Q: What is the target?

A: It is profilin, an actin-binding protein, from Bathycoccaceae algae. The site spans helices near both ends of its chain and a stretch of strand and loop following the first helix.

Q: The binder is an antibody Fv, with heavy (HC) and light (LC) chains each numbered sequentially.

Target: MSGWDAMIESLSVIAVPDGDAAALSACCIADHAGNVWGQSAQFPGFNADEARALMALFADPIERASEGITIGGSRYVFLNGGDDYGVVRGKRGAQHGVVIKKTKTAFVIGIHGDNLETRQVSAHVEQFGDYLASQGM

Starting design: VH: QVQLVQSGAEVKKPGSSVKVSCEASGVTSKKRFFSWVRQAPGQGLEWMGGIDMESGKANYAQKFQGRVTITADGLTSTVYMELSRLRSEDTAVYFCARSLPGGPTFALVFAIWGQGTMVTVSA VL: DIQMTQSPSSLSASVGDRVTITCRASQSVFIFVNWYQQKPGKAPSLLIFSVFQLMSGVPSRFSGSGSGTDFTLTISSLQPEDFATYYCQQNDNGEATFGQGTKVEIK

Here is the predicted structure of the unmutated complex.
């Protein structure tokens, strides 16, 4: 098992009150070119076209917001974010969302359903991004 | 709210056995790992072993292999630890702990702890 | 067995101090390190798992860092309720081992 497999298992689980945990629907860590370093079993995929669009969204969210966020062929309505904070957030319907933290070298991607709020996922995904940054990534 | 409630304190003679229980309340026993960790007076923490509630499979620290048996009753959400051939150095507080859920990677991440059971071994 | 060696064994500190506790594994454990707080007469409480992940309800003054063999727990501004013994614990390779503990005492 690669070290990225263990990192993905850790990313997929968010601690919640009373010593319990909630699961992301899917998650992935990839470079900015769309090469996946690790992903959960349910992750729908991530490719070079999607990575390029995501980089453009981070750089200019005002111009690109209407295009949304596409991960694994699934489109999310852009909510907020950009390079200023290094995170973008999107929703698909009332109950699904995506959070992407961009580091110097990586995207940390978390997809959630109705068991989690986007703000909980964002705090978690951003913490993983901060950890990767602390390791030079 | 999840709680782990352990059986009461025990005083035992050398050479005997002790069996400590740990009852889980709430929605905690499904697909969970439980462990036993002991602490001798004034000393640190020592993992003894644990059990996967889904499969019923137990795993033991090498130091305790052959002396410790960990079992579970899924119907009552109770985990048991039996330590045999007791010696004075087995005097300790014995804690049960439930691991953070999320699969095998978290099997030994001890998220919820019982109150502890003092076991005293003296002649 | 993978050995976890904590440093220091004890320290004295004042409220508001920054406290750093280190833990070294005898071989690489990647990110499989957890931190516990234990107050006298009580069970341990999990603070941090997987090096840096705070349990729900743990104050943000607690943080963890490291990878491989060298790990730290930091309390950025010590509070009265933080006087306790702290343990690191590895969970790599199907076994769990704890460091010997670090007692944080009021100065």
């Amino acid at each position: 098992m690669s070290g990225w497999d263990a990192m993905i298992e850790s990313l997929s689980v968010i601690a919640v009150p009373d010593g319990d945990a909630a699961a992301l629907s899917a998650c992935c860590i990839a470079d900015h070119a769309g090469n996946v370093w690790g992903q959960s079993a349910q992750f729908p995929g991530f490719n070079a076209d999607e990575a390029r669009a995501l980089m453009a969204l981070f750089a200019d969210p005002i111009e690109r917001a209407s295009e949304g966020i596409t991960i694994g062929g699934s489109r999310y309505v852009f909510l907020n974010g950009g390079d200023d904070y290094g995170v973008v957030r999107g929703k698909r319907g009332a109950q699904h969302g995506v959070v992407i933290k961009k580091t110097k070298t990586a995207f940390v991607i978390g997809i959630h359903g109705d068991n989690l709020e986007t703000r909980q996922v964002s705090a978690h995904v951003e913490q993983f991004g901060d950890y990767l940054a602390s390791q030079g990534m | 709210q999840v709680q782990l409630v352990q059986s009461g304190a025990e005083v035992k003679k050398p050479g005997s056995s002790v069996k400590v229980s740990c009852e889980a309340s709430g929605v905690t026993s499904k697909k969970r790992f439980f462990s036993w960790v002991r602490q001798a007076p004034g000393q640190g923490l020592e993992w003894m072993g644990g059990i996967d509630m889904e499969s019923g499979k137990a795993n033991y620290a090498q130091k305790f292999q052959g002396r410790v048996t960990i079992t579970a009753d899924g119907l009552t959400s109770t985990v048991y630890m039996e330590l045999s051939r007791l010696r004075s150095e087995d005097t300790a507080v014995y804690f049960c702990a439930r691991s953070l859920p999320g699969g095998p990677t978290f099997a030994l991440v001890f998220a919820i702890w019982g109150q502890g059971t003092m076991v005293t071994v003296s002649a | 067995d993978i050995q976890m060696t904590q440093s220091p064994s004890s320290l004295s500190a004042s409220v508001g101090d920054r406290v750093t506790i280190t833990c070294r594994a005898s071989q690489s454990v990647f990110i499989f390190v957890n931190w516990y707080q234990q107050k006298p007469g009580k069970a341990p409480s999990l603070l941090i798992f997987s090096v840096f992940q705070l349990m729900s309800g743990v104050p943000s003054r607690f943080s963890g860092s490291g990878s491989g063999t060298d790990f730290t727990l930091t309390i950025s501004s010590l509070q009265p309720e933080d006087f306790a013994t702290y343990y690191c614990q590895q969970n790599d390779n199907g076994e769990a081992t704890f460091g010997q503990g670090t007692k944080v005492e009021i100065k």

What are the variants judged on?

A: All structures and outcomes here are computed, not measured. Each variant is compared with the reference, the best design so far.

Q: What happens with HC F to G at position 106 and LC F to Y at position 30?

A: Predicted affinity is lower. HC F106 lies against target E9 and V13, and glycine has no side chain to do so. LC Y30 keeps target G3 and A6 and adds a hydrogen bond to M1's backbone, apparently too little compensation.

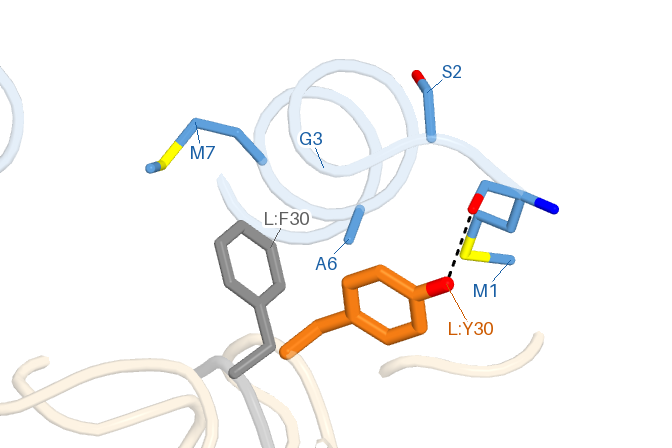
LC F to Y at position 30 near target M1, G3 and A6, with old side chains gray, new ones orange and target residues blue. The close-ups each come from a single predicted structure, whose polar contacts are dashed; the text goes by what most predictions agree on, which may be fewer bonds.

Q: And HC I to D at position 112 with LC F to V at position 32?

A: Predicted affinity is about unchanged, so the reference stays. The aspartate leaves target G19, and the small valine only grazes target A6. New contacts elsewhere, with target M1, W4 and E9, may offset the losses.

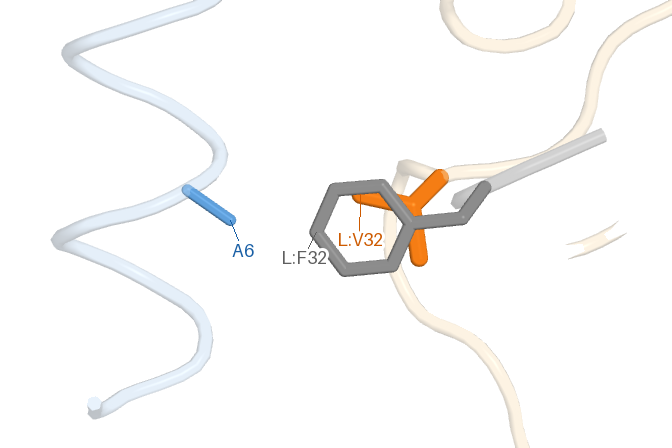
LC F to V at position 32 beside target A6.

Q: What about HC G to H at position 102, T to S at 105 and F to D at 106?

A: Predicted affinity is much lower. The histidine gains target V13 and A21, and the serine still hydrogen-bonds to target E9. But aspartate scarcely reaches V13, probably a poor substitute for a ring on that nonpolar surface, and HC R32 loses its salt bridge to target D20.

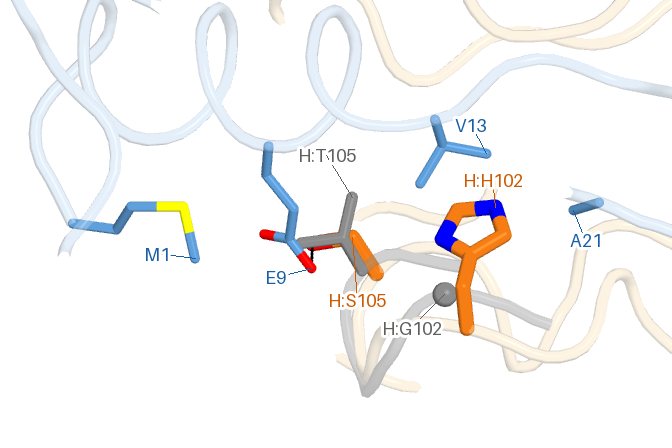
HC G to H at position 102 and T to S at 105, near target E9, V13 and A21.

Q: How about LC F to I at position 52 and Q to A at 53?

A: The result is far lower predicted affinity. Isoleucine still meets target Q127, F128 and Y131, but its backbone no longer bonds to Q127. Alanine gives up the glutamine's hydrogen bond to target S10 and its contact with F128.

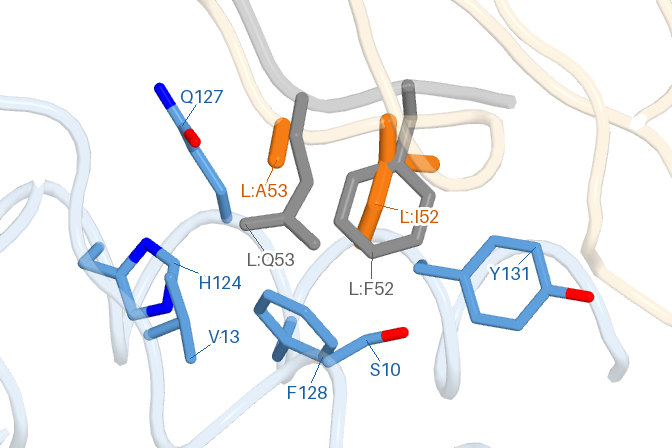
LC F to I at position 52 and Q to A at 53, near target S10, Q127, F128 and Y131.

Q: What of HC R to Y at position 32, HC F to H at 106 and LC D to N at 92?

A: Predicted affinity is higher, and all three carry into the new reference. HC Y32 hydrogen-bonds to target D20, while HC K31 takes over the salt bridge. HC H106 only brushes the target, and LC position 92 has no lasting contact either way. No single replacement can be credited.

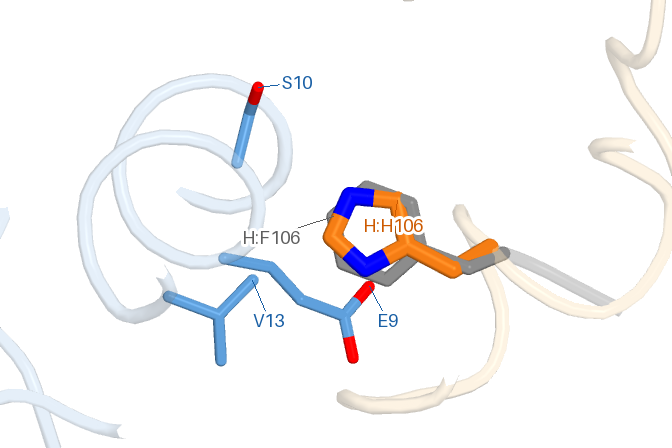
HC F to H at position 106 near target E9, S10 and V13.

Q: And HC K to H at position 31 with LC F to L at position 52?

A: Predicted affinity ends up much lower. The mostly neutral histidine loses the salt bridge to target D20. Leucine keeps target Q127 and Y131 but lets go of F128.

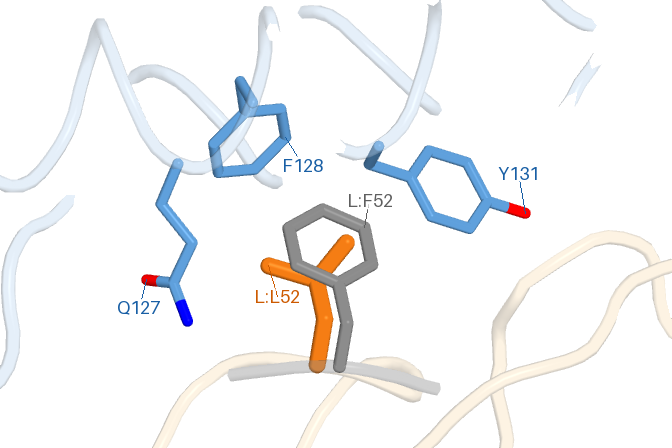
LC F to L at position 52 beside target Q127, F128 and Y131.

Q: What about HC P to A at position 101 and H to E at 106?

A: Predicted affinity holds roughly level, and neither is kept. Alanine gives up most of the proline's contact with target D20 and A21. Glutamate rests on target V13 but brings negative charge near E9. HC R98 replacing K31 as D20's partner may help balance this.

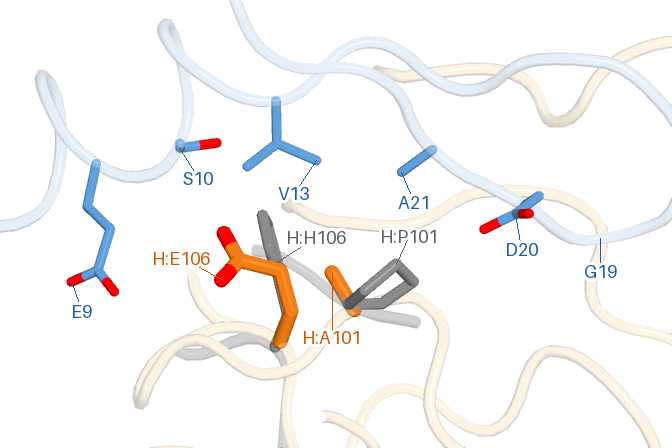
HC P to A at position 101 and H to E at 106, near target E9, V13, D20 and A21.

Q: How do LC F to G at position 30 and S to G at 56 fare?

A: They give lower predicted affinity. Position 30 loses target G3, and position 56 retains only a faint touch on target V16 and P17. Removing side chains likely leaves these surfaces less covered.

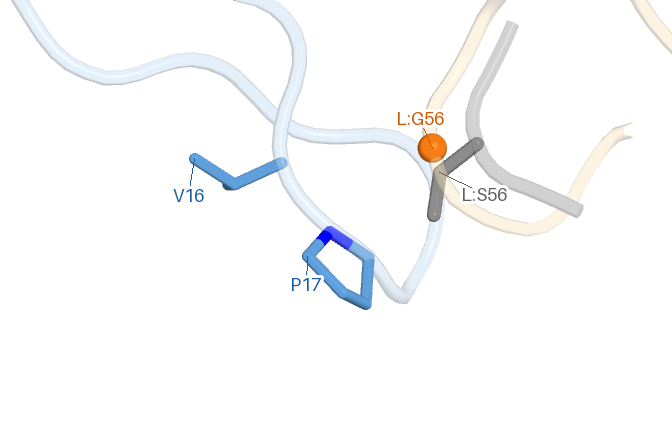
LC S to G at position 56 beside target V16 and P17.

Q: And HC P to S at position 101 with LC F to I at position 30?

A: Predicted affinity is higher, making this the reference. LC I30 sits on target A6 instead of G3, a nonpolar match. The serine makes little contact, but HC L100 regains target A21 and HC R98 takes over the D20 salt bridge from K31. Losing the rigid proline may let the loop resettle.

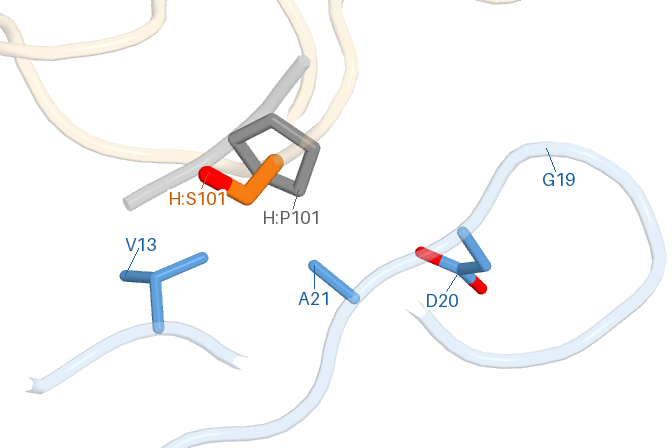
HC P to S at position 101 near target V13, D20 and A21.

Q: What about HC S to K at position 101 and LC F to L at position 52?

A: Much lower affinity is predicted. The lysine's backbone bonds to target D20, and leucine keeps the phenylalanine's partners. Yet HC L100 loses target A21, and LC S50 its bond to target S10. Every replacement of LC F52 so far accompanies a large drop, suggesting its ring matters, though none comes alone.

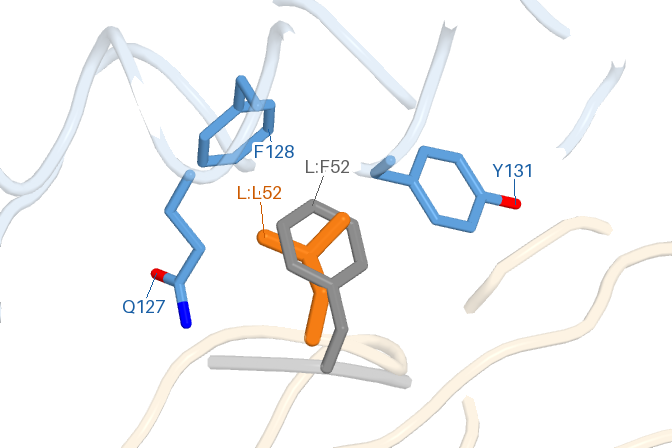
LC F to L at position 52 against target Q127, F128 and Y131.

Q: What follows from HC R to Q at position 98 and A to Q at 111?

A: Predicted affinity is far lower. Neutral HC Q98 loses both the salt bridge to target D20 and the hydrogen bond to G19's backbone. The bulkier HC Q111 only skims G19, and HC L100 comes off D20 and A21.

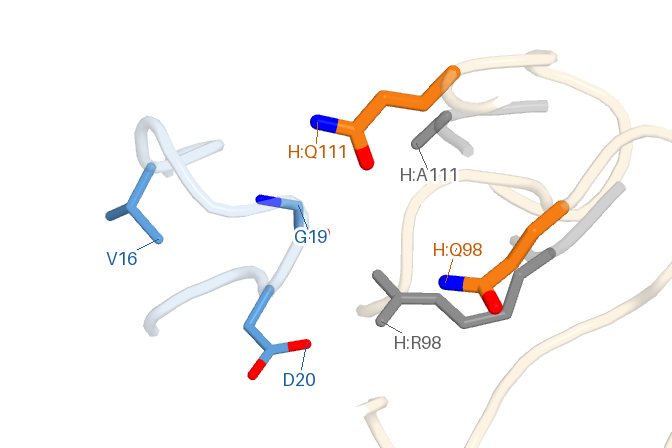
HC R to Q at position 98 and A to Q at 111, near target V16, G19 and D20.

Q: And HC L to P at position 100 with H to Y at 106?

A: The pair has much lower predicted affinity, which the contacts don't explain. Proline keeps target D20 and A21, while tyrosine keeps target V13 and adds a bond to E9's backbone. Proline may strain the loop.

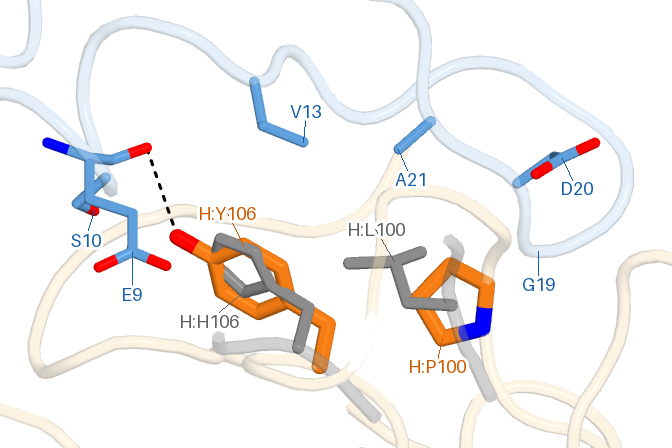
HC L to P at position 100 and H to Y at 106, near target E9, V13, D20 and A21.

Q: What about HC K to R at position 30 and H to F at 106?

A: Predicted affinity is higher, and both join the reference. Position 30 has no stable target contact either way. The restored phenylalanine covers target E9 as well as V13, and LC F49 also reaches V13, so nonpolar packing is the likelier cause.

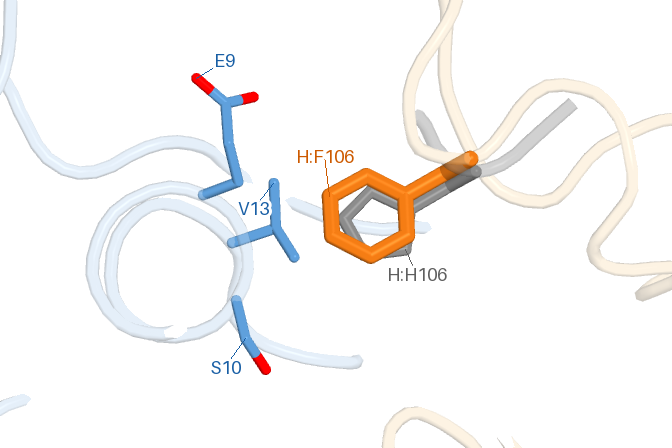
HC H to F at position 106 beside target E9, S10 and V13.

Q: How about HC T to D at position 105, HC F to Y at 106 and LC F to W at 32?

A: Here predicted affinity is lower. Aspartate trades the threonine's hydrogen bond to target E9 for probable charge repulsion. Tyrosine bonds to the backbone of target E9 and S10, and tryptophan adds contact with E9, but LC S50 loses its bond to S10.

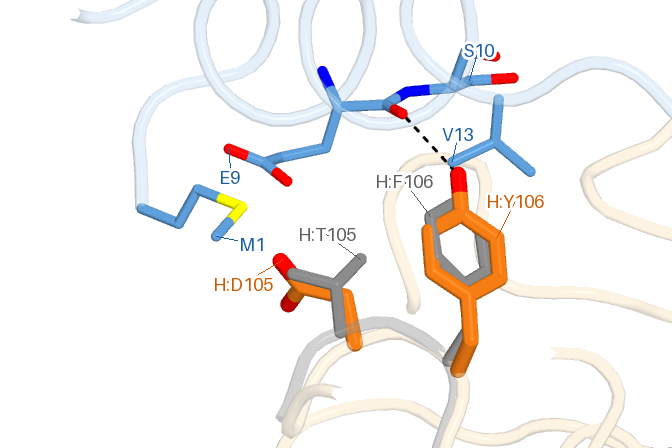
HC T to D at position 105 and F to Y at 106, near target E9, S10 and V13.

Q: And HC R to W at position 98, HC T to S at 105 and LC M to H at 55?

A: Predicted affinity is much lower, and the binder shifts on the target. Tryptophan touches target G19 but cannot pair with D20's charge, and HC Y32 and L100 lose D20 too. Serine keeps its bond to target E9, while histidine has less contact with G19 than methionine.

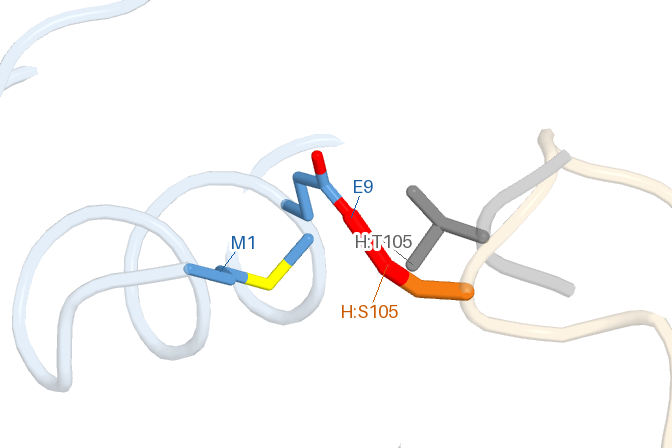
HC T to S at position 105 near target M1 and E9.

Q: What of HC Y to R at position 32, HC L to W at 100 and LC F to R at 32?

A: Predicted affinity comes out lower. HC R32 and LC R32 form salt bridges to target D20 and E9 respectively, and tryptophan bonds to G19's backbone. However, HC R98 loses G19 and D20, and LC position 32 leaves target M1 and A6. The new contacts seem not to repay those they displace.

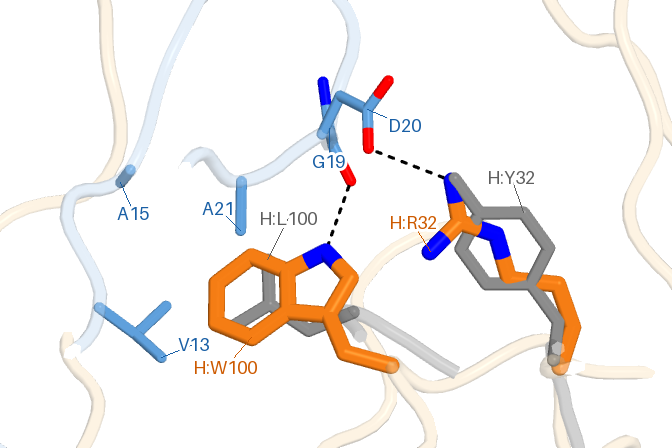
HC L to W at position 100 and Y to R at 32, near target G19, D20 and A21.

Q: And HC Y to N at position 32 with LC I to F at position 30?

A: Predicted affinity is far lower. The shorter asparagine loses the hydrogen bond to target D20. Phenylalanine adds target G3 to A6, but HC L100 slips off D20 and HC F106 off E9.

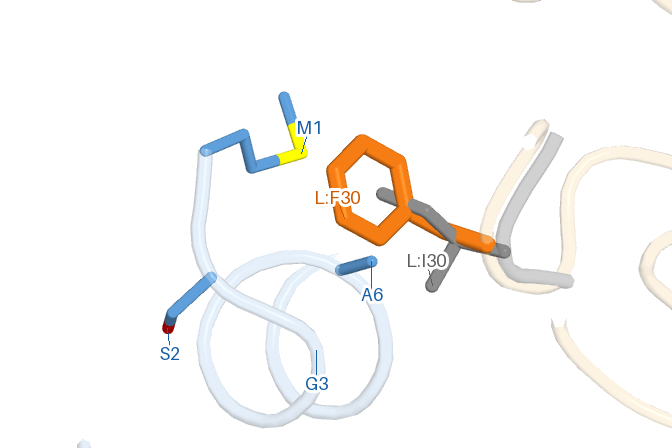
LC I to F at position 30 near target G3 and A6.

Q: Which design is best overall?

A: The one carrying HC R30, Y32 and S101 with LC I30 and N92, and the original HC F106. Its predicted affinity is far higher than the starting design's.

Final design: VH: QVQLVQSGAEVKKPGSSVKVSCEASGVTSRKYFFSWVRQAPGQGLEWMGGIDMESGKANYAQKFQGRVTITADGLTSTVYMELSRLRSEDTAVYFCARSLSGGPTFALVFAIWGQGTMVTVSA VL: DIQMTQSPSSLSASVGDRVTITCRASQSVIIFVNWYQQKPGKAPSLLIFSVFQLMSGVPSRFSGSGSGTDFTLTISSLQPEDFATYYCQQNNNGEATFGQGTKVEIK

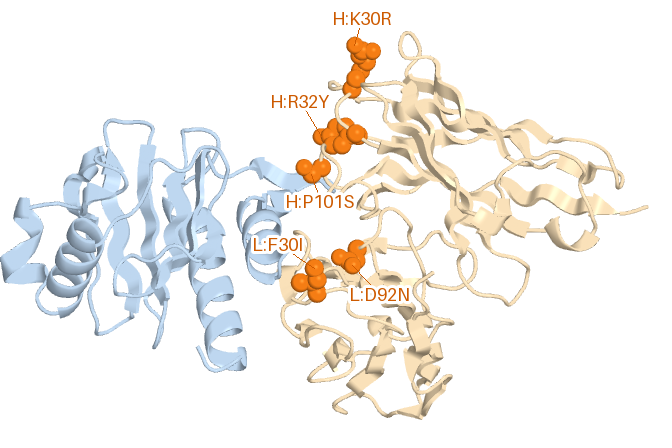
The final complex, target pale blue and binder pale orange, with side chains that differ from the start as orange spheres.

Q: What does this target want from a binder?

A: Replacements come in groups, so single positions are inferences. Around target G19, D20 and A21, the predictions favor a positive HC R98, a hydrogen-bonding HC Y32 and a nonpolar HC L100. At target E9 and V13, they favor a neutral hydroxyl at HC 105 and phenylalanine at HC 106.

On the helices, they favor aromatic LC F52 against target Q127, F128 and Y131, polar LC S50 and Q53 at target S10, and nonpolar LC I30 on target A6.

They generally disfavor aspartate near target E9, stripping contact residues to glycine, and new contacts that displace HC R98.